Designing a minibinder against a thiamine phosphate synthase/TenI domain protein

Our target was a thiamine phosphate synthase/TenI domain-containing protein from Vibrionaceae: MSQLPRKYAITGNEEELDTIIKMLEKNRANEMCQIRAKTHSLTSLKQILGPKLSGIVLINSSSYDGSQLGPFHGVHLTSKDAQDNALIQDIKKAGARYIAASCHNQAELEIANRIKCDFVTLSPVHIASCHPEAATIGWQGFSKLAKFAIMPVFALGGVGADDLTTAQQHGAYGVAGVSNFWQ

We began with this 69-residue minibinder: MKEEFNKYFVKLLDDPEDKEAKEKAIEIFKKHGKYFTKQEVVAFEEAMIHNNSDDPELMKLFKEWLAKQ

In silico complex, binder last:
């Protein structure tokens, strides 16, 4: 029995599936990732990527088309889709073992709590500015927000795998990212 | 100039249809991008992705900049 991985690699907005295939082939050691390919349906992703998957793999909710999730393990909800109860029930019926959500503030974390997400990403961490509303950028702001979550929180926003210990000191379960998480 | 970029970038995150904020953020990044760190540019890229507000032009600029590092 394995606990949830501490590192969560997210593909950028990749339009070309050949690019995603190359990323997956180069990164077989990744234990958990999200395939974010907004112009491709779940059906298309299963046909092309299914044989290439290893570890725990989620799709972005923008790709969900109502078909069964296998071989994918779950769905990462956008903050908008996390508010769509009908969509979430369909995803659960489609065999989701993991439902995750993107969160930016307390209200979105409370939504994730209500729908009982298996984990969340909380961003941004490192685009702090002089603006008070952006104070959730940075580790002190992250710590304050992470306390509202009842599930594992992954820190995202300019963090890399080497930041795991620092993230954990501020209440994160793990770290997530895009460019720093793929070879 | 980093503070000025951040001002318009945050405005664009809050309102992806803010054409002035987009134009200003692009202009500043093209002119002064060399003063940003890799960590900062990764954070900008990831903020747009996480917010599900990926601007195609800005994302291209970030990717090209990161490829040179």
């Amino acid at each position: 029995m394995s606990q949830l991985p501490r590192k969560y690699a997210i593909t950028g907005n990749e339009e070309e599936l050949d690019t995603i295939i190359k990323m997956l082939e180069k990164n077989r050691a990744n234990e958990m990732c999200q395939i974010r390919a907004k112009t491709h349906s779940l059906t298309s992703l299963k046909q092309i990527l299914g044989p290439k998957l290893s570890g725990i793999v989620l799709i972005n909710s923008s790709s969900y088309d109502g078909s069964q999730l296998g071989p994918f393990h779950g769905v990462h909800l956008t903050s908008k889709d996390a508010q769509d109860n009908a969509l979430i029930q369909d995803i659960k019926k489609a065999g989701a073992r993991y439902i995750a959500a993107s969160c930016h503030n307390q209200a979105e974390l409370e939504i994730a709590n209500r729908i009982k997400c298996d984990f969340v990403t909380l961003s941004p961490v490192h685009i702090a500015s002089c603006h008070p509303e952006a104070a959730t950028i940075g580790w002190q702001g992250f710590s304050k927000l992470a306390k509202f979550a009842i599930m594992p929180v992954f820190a995202l926003g300019g963090v890399g795998a080497d930041d795991l210990t620092t993230a954990q000191q501020h209440g994160a379960y793990g770290v997530a990212g895009v460019s720093n998480f793929w070879q | 100039m980093k503070e000025e970029f951040n001002k318009y970038f945050v405005k664009l995150l809050d309102d992806p249809e803010d054409k002035e904020a987009k134009e200003k953020a692009i202009e500043i990044f093209k002119k002064h991008g060399k003063y940003f760190t890799k960590q900062e540019v990764v954070a900008f890229e990831e903020a747009m992705i996480h917010n599900n507000s990926d601007d195609p032009e800005l994302m291209k600029l970030f990717k090209e900049w990161l490829a040179k590092q």

The site consisted largely of target loops and neighbouring strands. The binder's third helix lay against the target's G157, G158 and V178 and reached toward H104 and T121, while the loop after it met the target's R36 and K38. All structures and outcomes here were model predictions, and experiments might show something different. Each round altered the best design so far, the parent. Substitutions always refer to the binder.

Round one combined E46L and A47L in helix 3. E46 had hydrogen-bonded to the target backbone at G157, G158 and V178, while A47 only grazed the target's I127. The predicted consequence was greatly weakened binding. The variant had no reliable placement on the target. Losing the carboxylate was a plausible cause, though either leucine could have contributed.

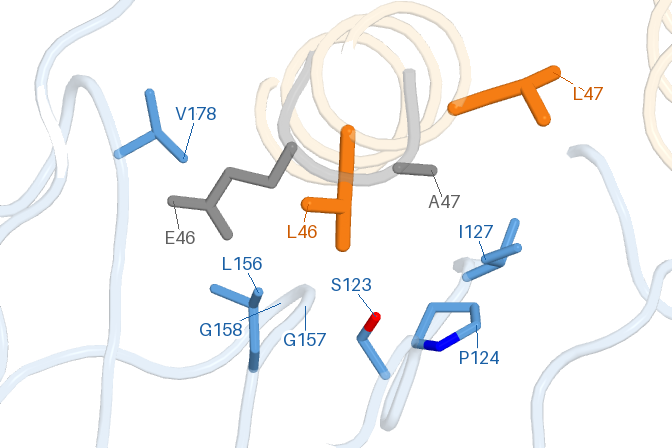
E46L and A47L are shown near the target's I127, G157, G158 and V178, with old side chains gray, new ones orange and target residues blue. Dashes in these pictures mark polar contacts in a single prediction; the discussion ignores those that don't recur across predictions.

Round two paired Q39M with N51P. Q39 had hydrogen-bonded to the backbone of the target's G158, and N51, at the end of helix 3, brushed the target's H104. Predicted affinity stood far below the parent's, and the bound position was uncertain. Proline may have distorted the helix end, but its effect could not be separated from methionine's.

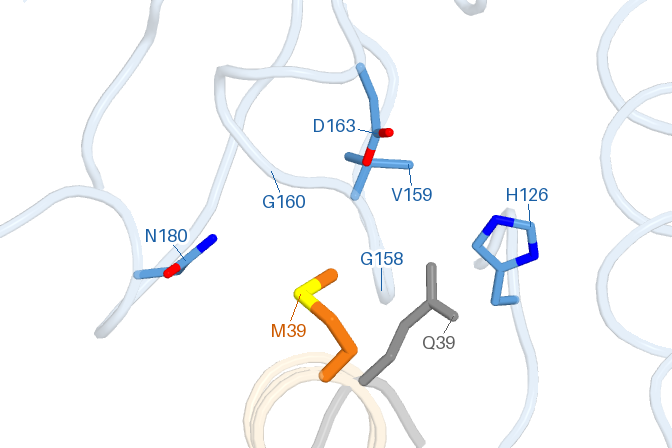
Q39M is shown with the target's H126, G158 and N180.

Round three brought I49F and N52Y. I49 had rested against the target's R36 and V178, with its backbone hydrogen-bonded to R36. N52, in the loop, had hydrogen-bonded to the target's R36 and K38. Swapped into the parent, the pair severely impaired modelled binding. No convincing complex emerged, perhaps because the aromatic rings were too bulky here.

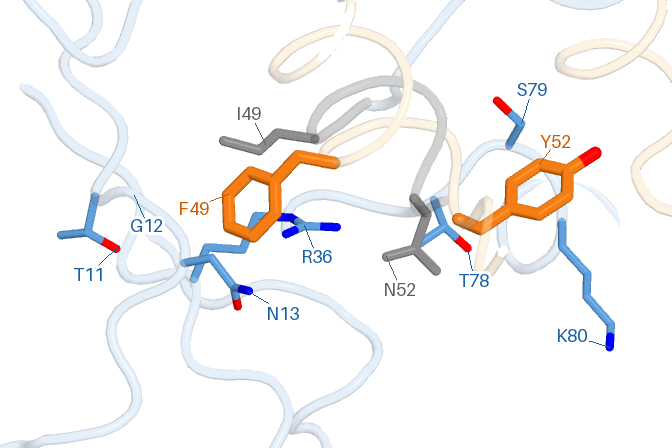
N52Y and I49F are shown with the target's N13, R36 and T78.

Round four tried I49L alone, at that same contact with R36 and V178. With leucine, predicted binding came out much weaker than the parent's, with no dependable arrangement to inspect. Leucine matches isoleucine in size but branches farther from the backbone, so shape probably mattered.

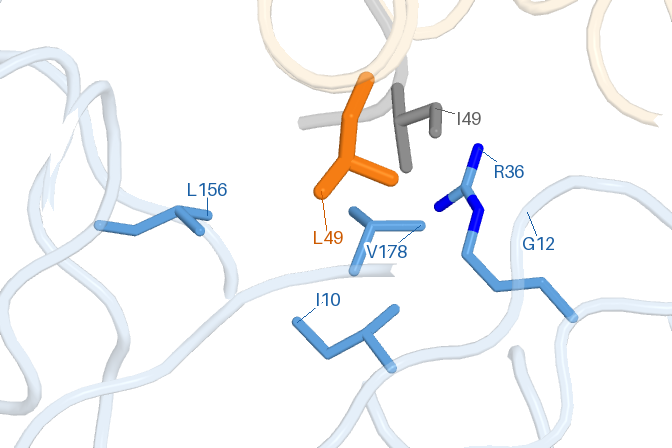
I49L is shown among the target's I10, R36, L156 and V178.

Let's talk about round five, D54S. In the binder's loop, D54 had formed a salt bridge with the target's R36. The substitution badly hurt predicted binding and left the placement unresolved. Serine is short and neutral, which suggested that this basic patch needed an acidic partner.

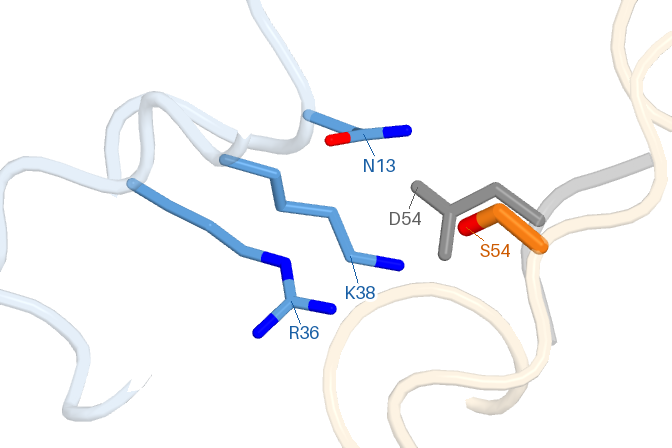
D54S is shown beside the target's N13, R36 and K38.

Round six made Q39T, replacing the glutamine that hydrogen-bonded to the target's G158. Binding was predicted to be roughly preserved, and the parent was retained. Threonine still lay against G158 but lacked the hydrogen bond, which was apparently dispensable.

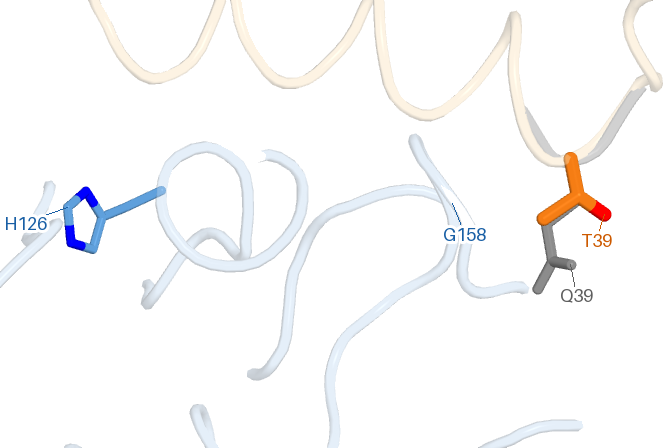
Q39T is shown with the target's H126 and G158.

Round seven joined D54N to L66Y. D54 had supplied the salt bridge to R36, and L66, in helix 4, had only skimmed the target's S179. Computed affinity fell far below the parent's, without a trustworthy binding geometry. Asparagine keeps aspartate's shape but loses its charge, so this agreed with the serine result, although the tyrosine might also have been costly.

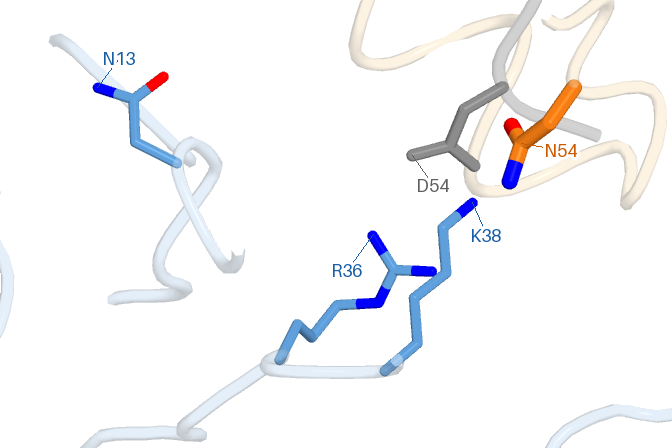
D54N is shown beside the target's N13, R36 and K38.

Round eight took E46L by itself, replacing the glutamate bonded to the target's G157, G158 and V178. In the parent, this change sharply impaired predicted binding, and the binder found no settled position. E46L was thus enough to produce a loss like round one's. The target's backbone NH groups probably needed an acceptor, which leucine cannot offer.

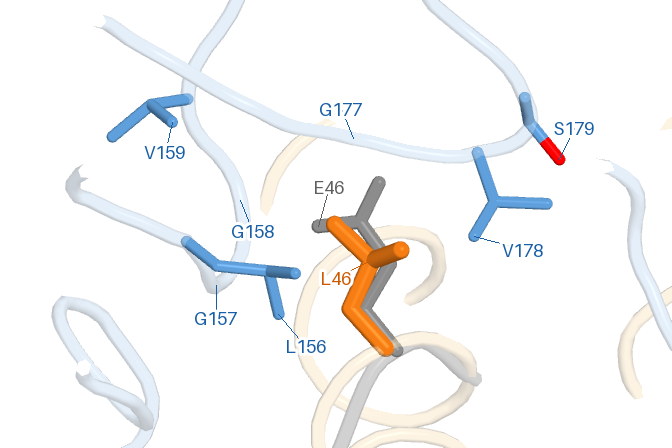
E46L is laid onto the parent's pose near the target's G157, G158 and V178.

Round nine combined A43Y and I49V. A43 had sat at the fringe of the target's H126, I127, G157 and G158, while I49 leaned on R36 and V178. With both, predicted binding came out stronger, and this design became the parent. Y43 lay against G157, and V49 kept the side-chain contacts with R36 and V178, though the backbone hydrogen bond was gone. The binder's E45 gained contact with V178 and a hydrogen bond to the backbone of S179. Tyrosine may have filled spare room while valine preserved isoleucine's branching near the backbone, but neither could be credited alone.

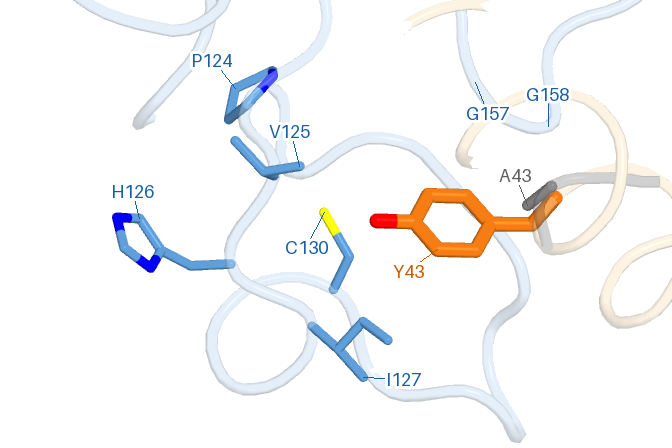
A43Y is shown among the target's H126, I127, G157 and G158.

Round ten brought N6E and H50D. N6, in helix 1, had hardly reached the target's P132. H50 had nestled among the target's S102 to H104, T121 to S123 and L156, hydrogen-bonding to H104 and T121. The pair hurt predicted binding and was dropped. The binder shifted, with E6 meeting the target's C130 and D50 hydrogen-bonding to H104 and S123. Aspartate probably filled the pocket less well than the ring, though N6E was a possible contributor.

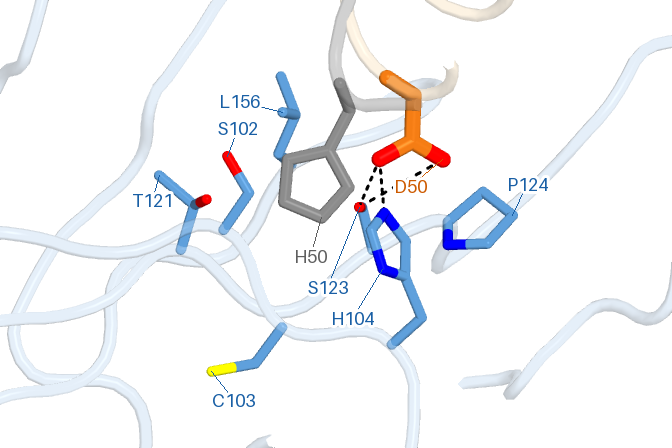
H50D is shown among the target's S102, H104, T121, S123 and L156.

Round eleven made E46D. In the current parent, E46 had touched the target's L156, G177 and V178 and hydrogen-bonded to the backbone of G157, G158 and V178. The predicted consequence was strengthened binding, and D46 was carried forward. It kept the bonds to G158 and V178 and lay against L156 and G157. Since it gave up a hydrogen bond, the contacts alone did not explain the gain. Perhaps the shorter side chain held its carboxylate in place with less strain.

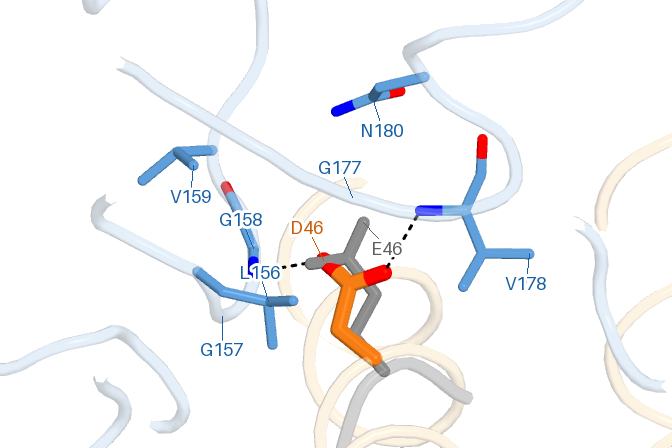
E46D is shown with the target's L156, G157, G158 and V178.

Round twelve paired E3F with D46E. E3, in helix 1, had no lasting target contact, and D46 had been bonded to the target's G158 and V178. Predicted affinity stood below the parent's. F3 merely grazed the target's C130. E46 regained its bond to G157, but the binder's E40 and Y43 lost the target's A135, and its V42 lost N180. This fitted the preference for aspartate, although E3F was not tested separately.

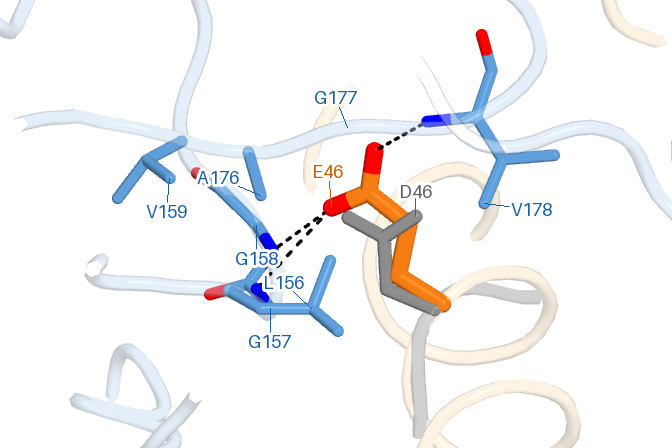
D46E is shown with the target's G157, G158, G177 and V178.

Round thirteen introduced E40D and N51H in helix 3. E40 had rested on the target's A135, and N51 had lightly touched H104. Swapped in, they left modelled binding about the same, so the parent stayed. D40 had no persistent contact, whereas H51 settled against H104. Either both positions were tolerant or the effects cancelled.

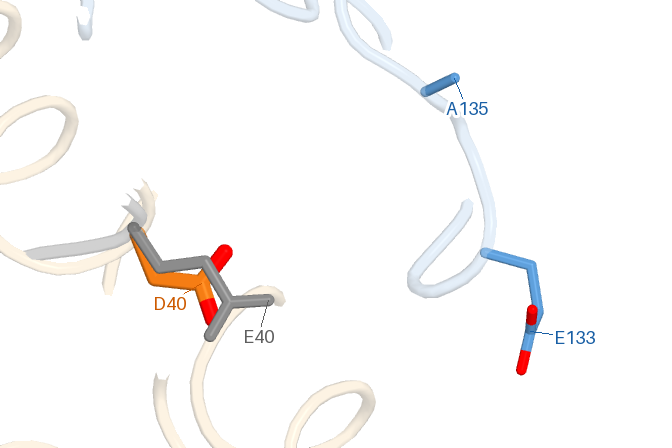
E40D is shown near the target's E133 and A135.

Round fourteen tried D46R, replacing the aspartate held by the backbone of the target's G158 and V178. With arginine, predicted binding came out far weaker, and no credible bound arrangement remained. A long, positive hydrogen-bond donor was probably ill suited to a loop offering donors of its own.

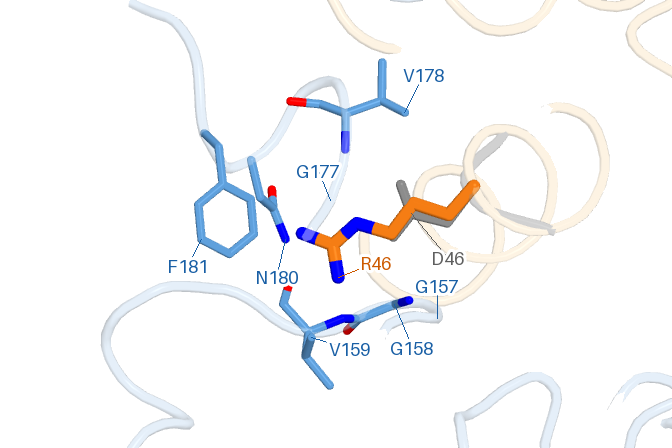
D46R is laid onto the parent's pose near the target's G157, G158 and V178.

Let's talk about round fifteen, H50D with N51D. H50 had occupied the pocket around the target's H104 and T121, with N51 just reaching H104. The pair hurt predicted binding greatly. D50 hydrogen-bonded to H104 and S123 and touched L156 but lost T121, while D51 made no sustained contact. The binder's D46 also lost its bond to V178. Both designs with D50 had fared worse, pointing to a need for histidine, although H50D was never tested alone.

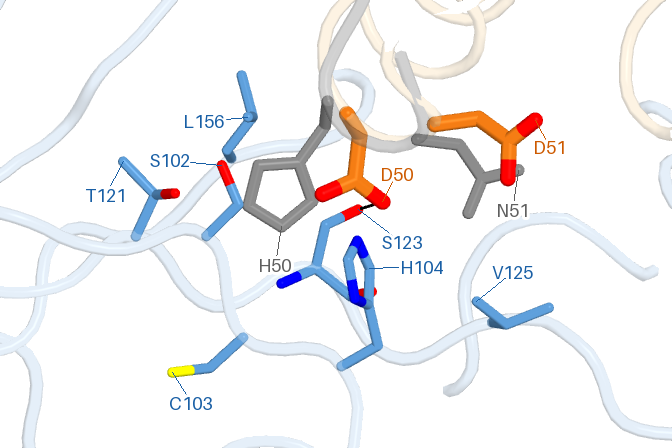
H50D and N51D are shown with the target's H104, T121, S123 and L156.

The best design overall came from round eleven and carried A43Y, E46D and I49V. It was predicted to bind far better than the start, with a confidently modelled interface.

Its sequence was: MKEEFNKYFVKLLDDPEDKEAKEKAIEIFKKHGKYFTKQEVVYFEDAMVHNNSDDPELMKLFKEWLAKQ

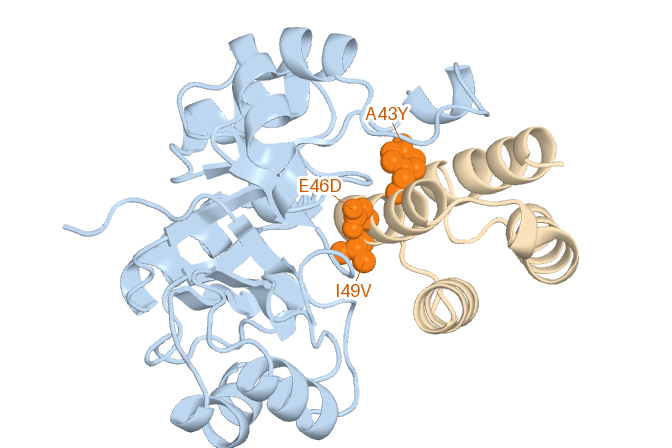
The final complex is shown with the target pale blue, the binder pale orange and side chains that differ from the start as orange spheres.

So what did this target want? The predictions favored a carboxylate at binder position 46, preferably aspartate, facing the target backbone at G158 and V178. They favored histidine at 50, in the pocket by the target's H104 and T121, and an acid at 54, which finally bridged to both R36 and K38. At 49, against R36 and V178, they favored a beta-branched hydrophobic residue. Valine there did well together with tyrosine at 43, which ended up against the target's A128, A135, T136 and G157. Polar contacts from the binder's E45 to S179, N52 to R36 and K38, and K63 to E14 persisted, though their individual value was untested.

The predictions argued most clearly against leucine or arginine at 46, leucine at 49 and serine at 54. From paired substitutions only, they also cautioned against aspartate at 50, proline at 51, aromatics at 49 and 52, and asparagine at 54.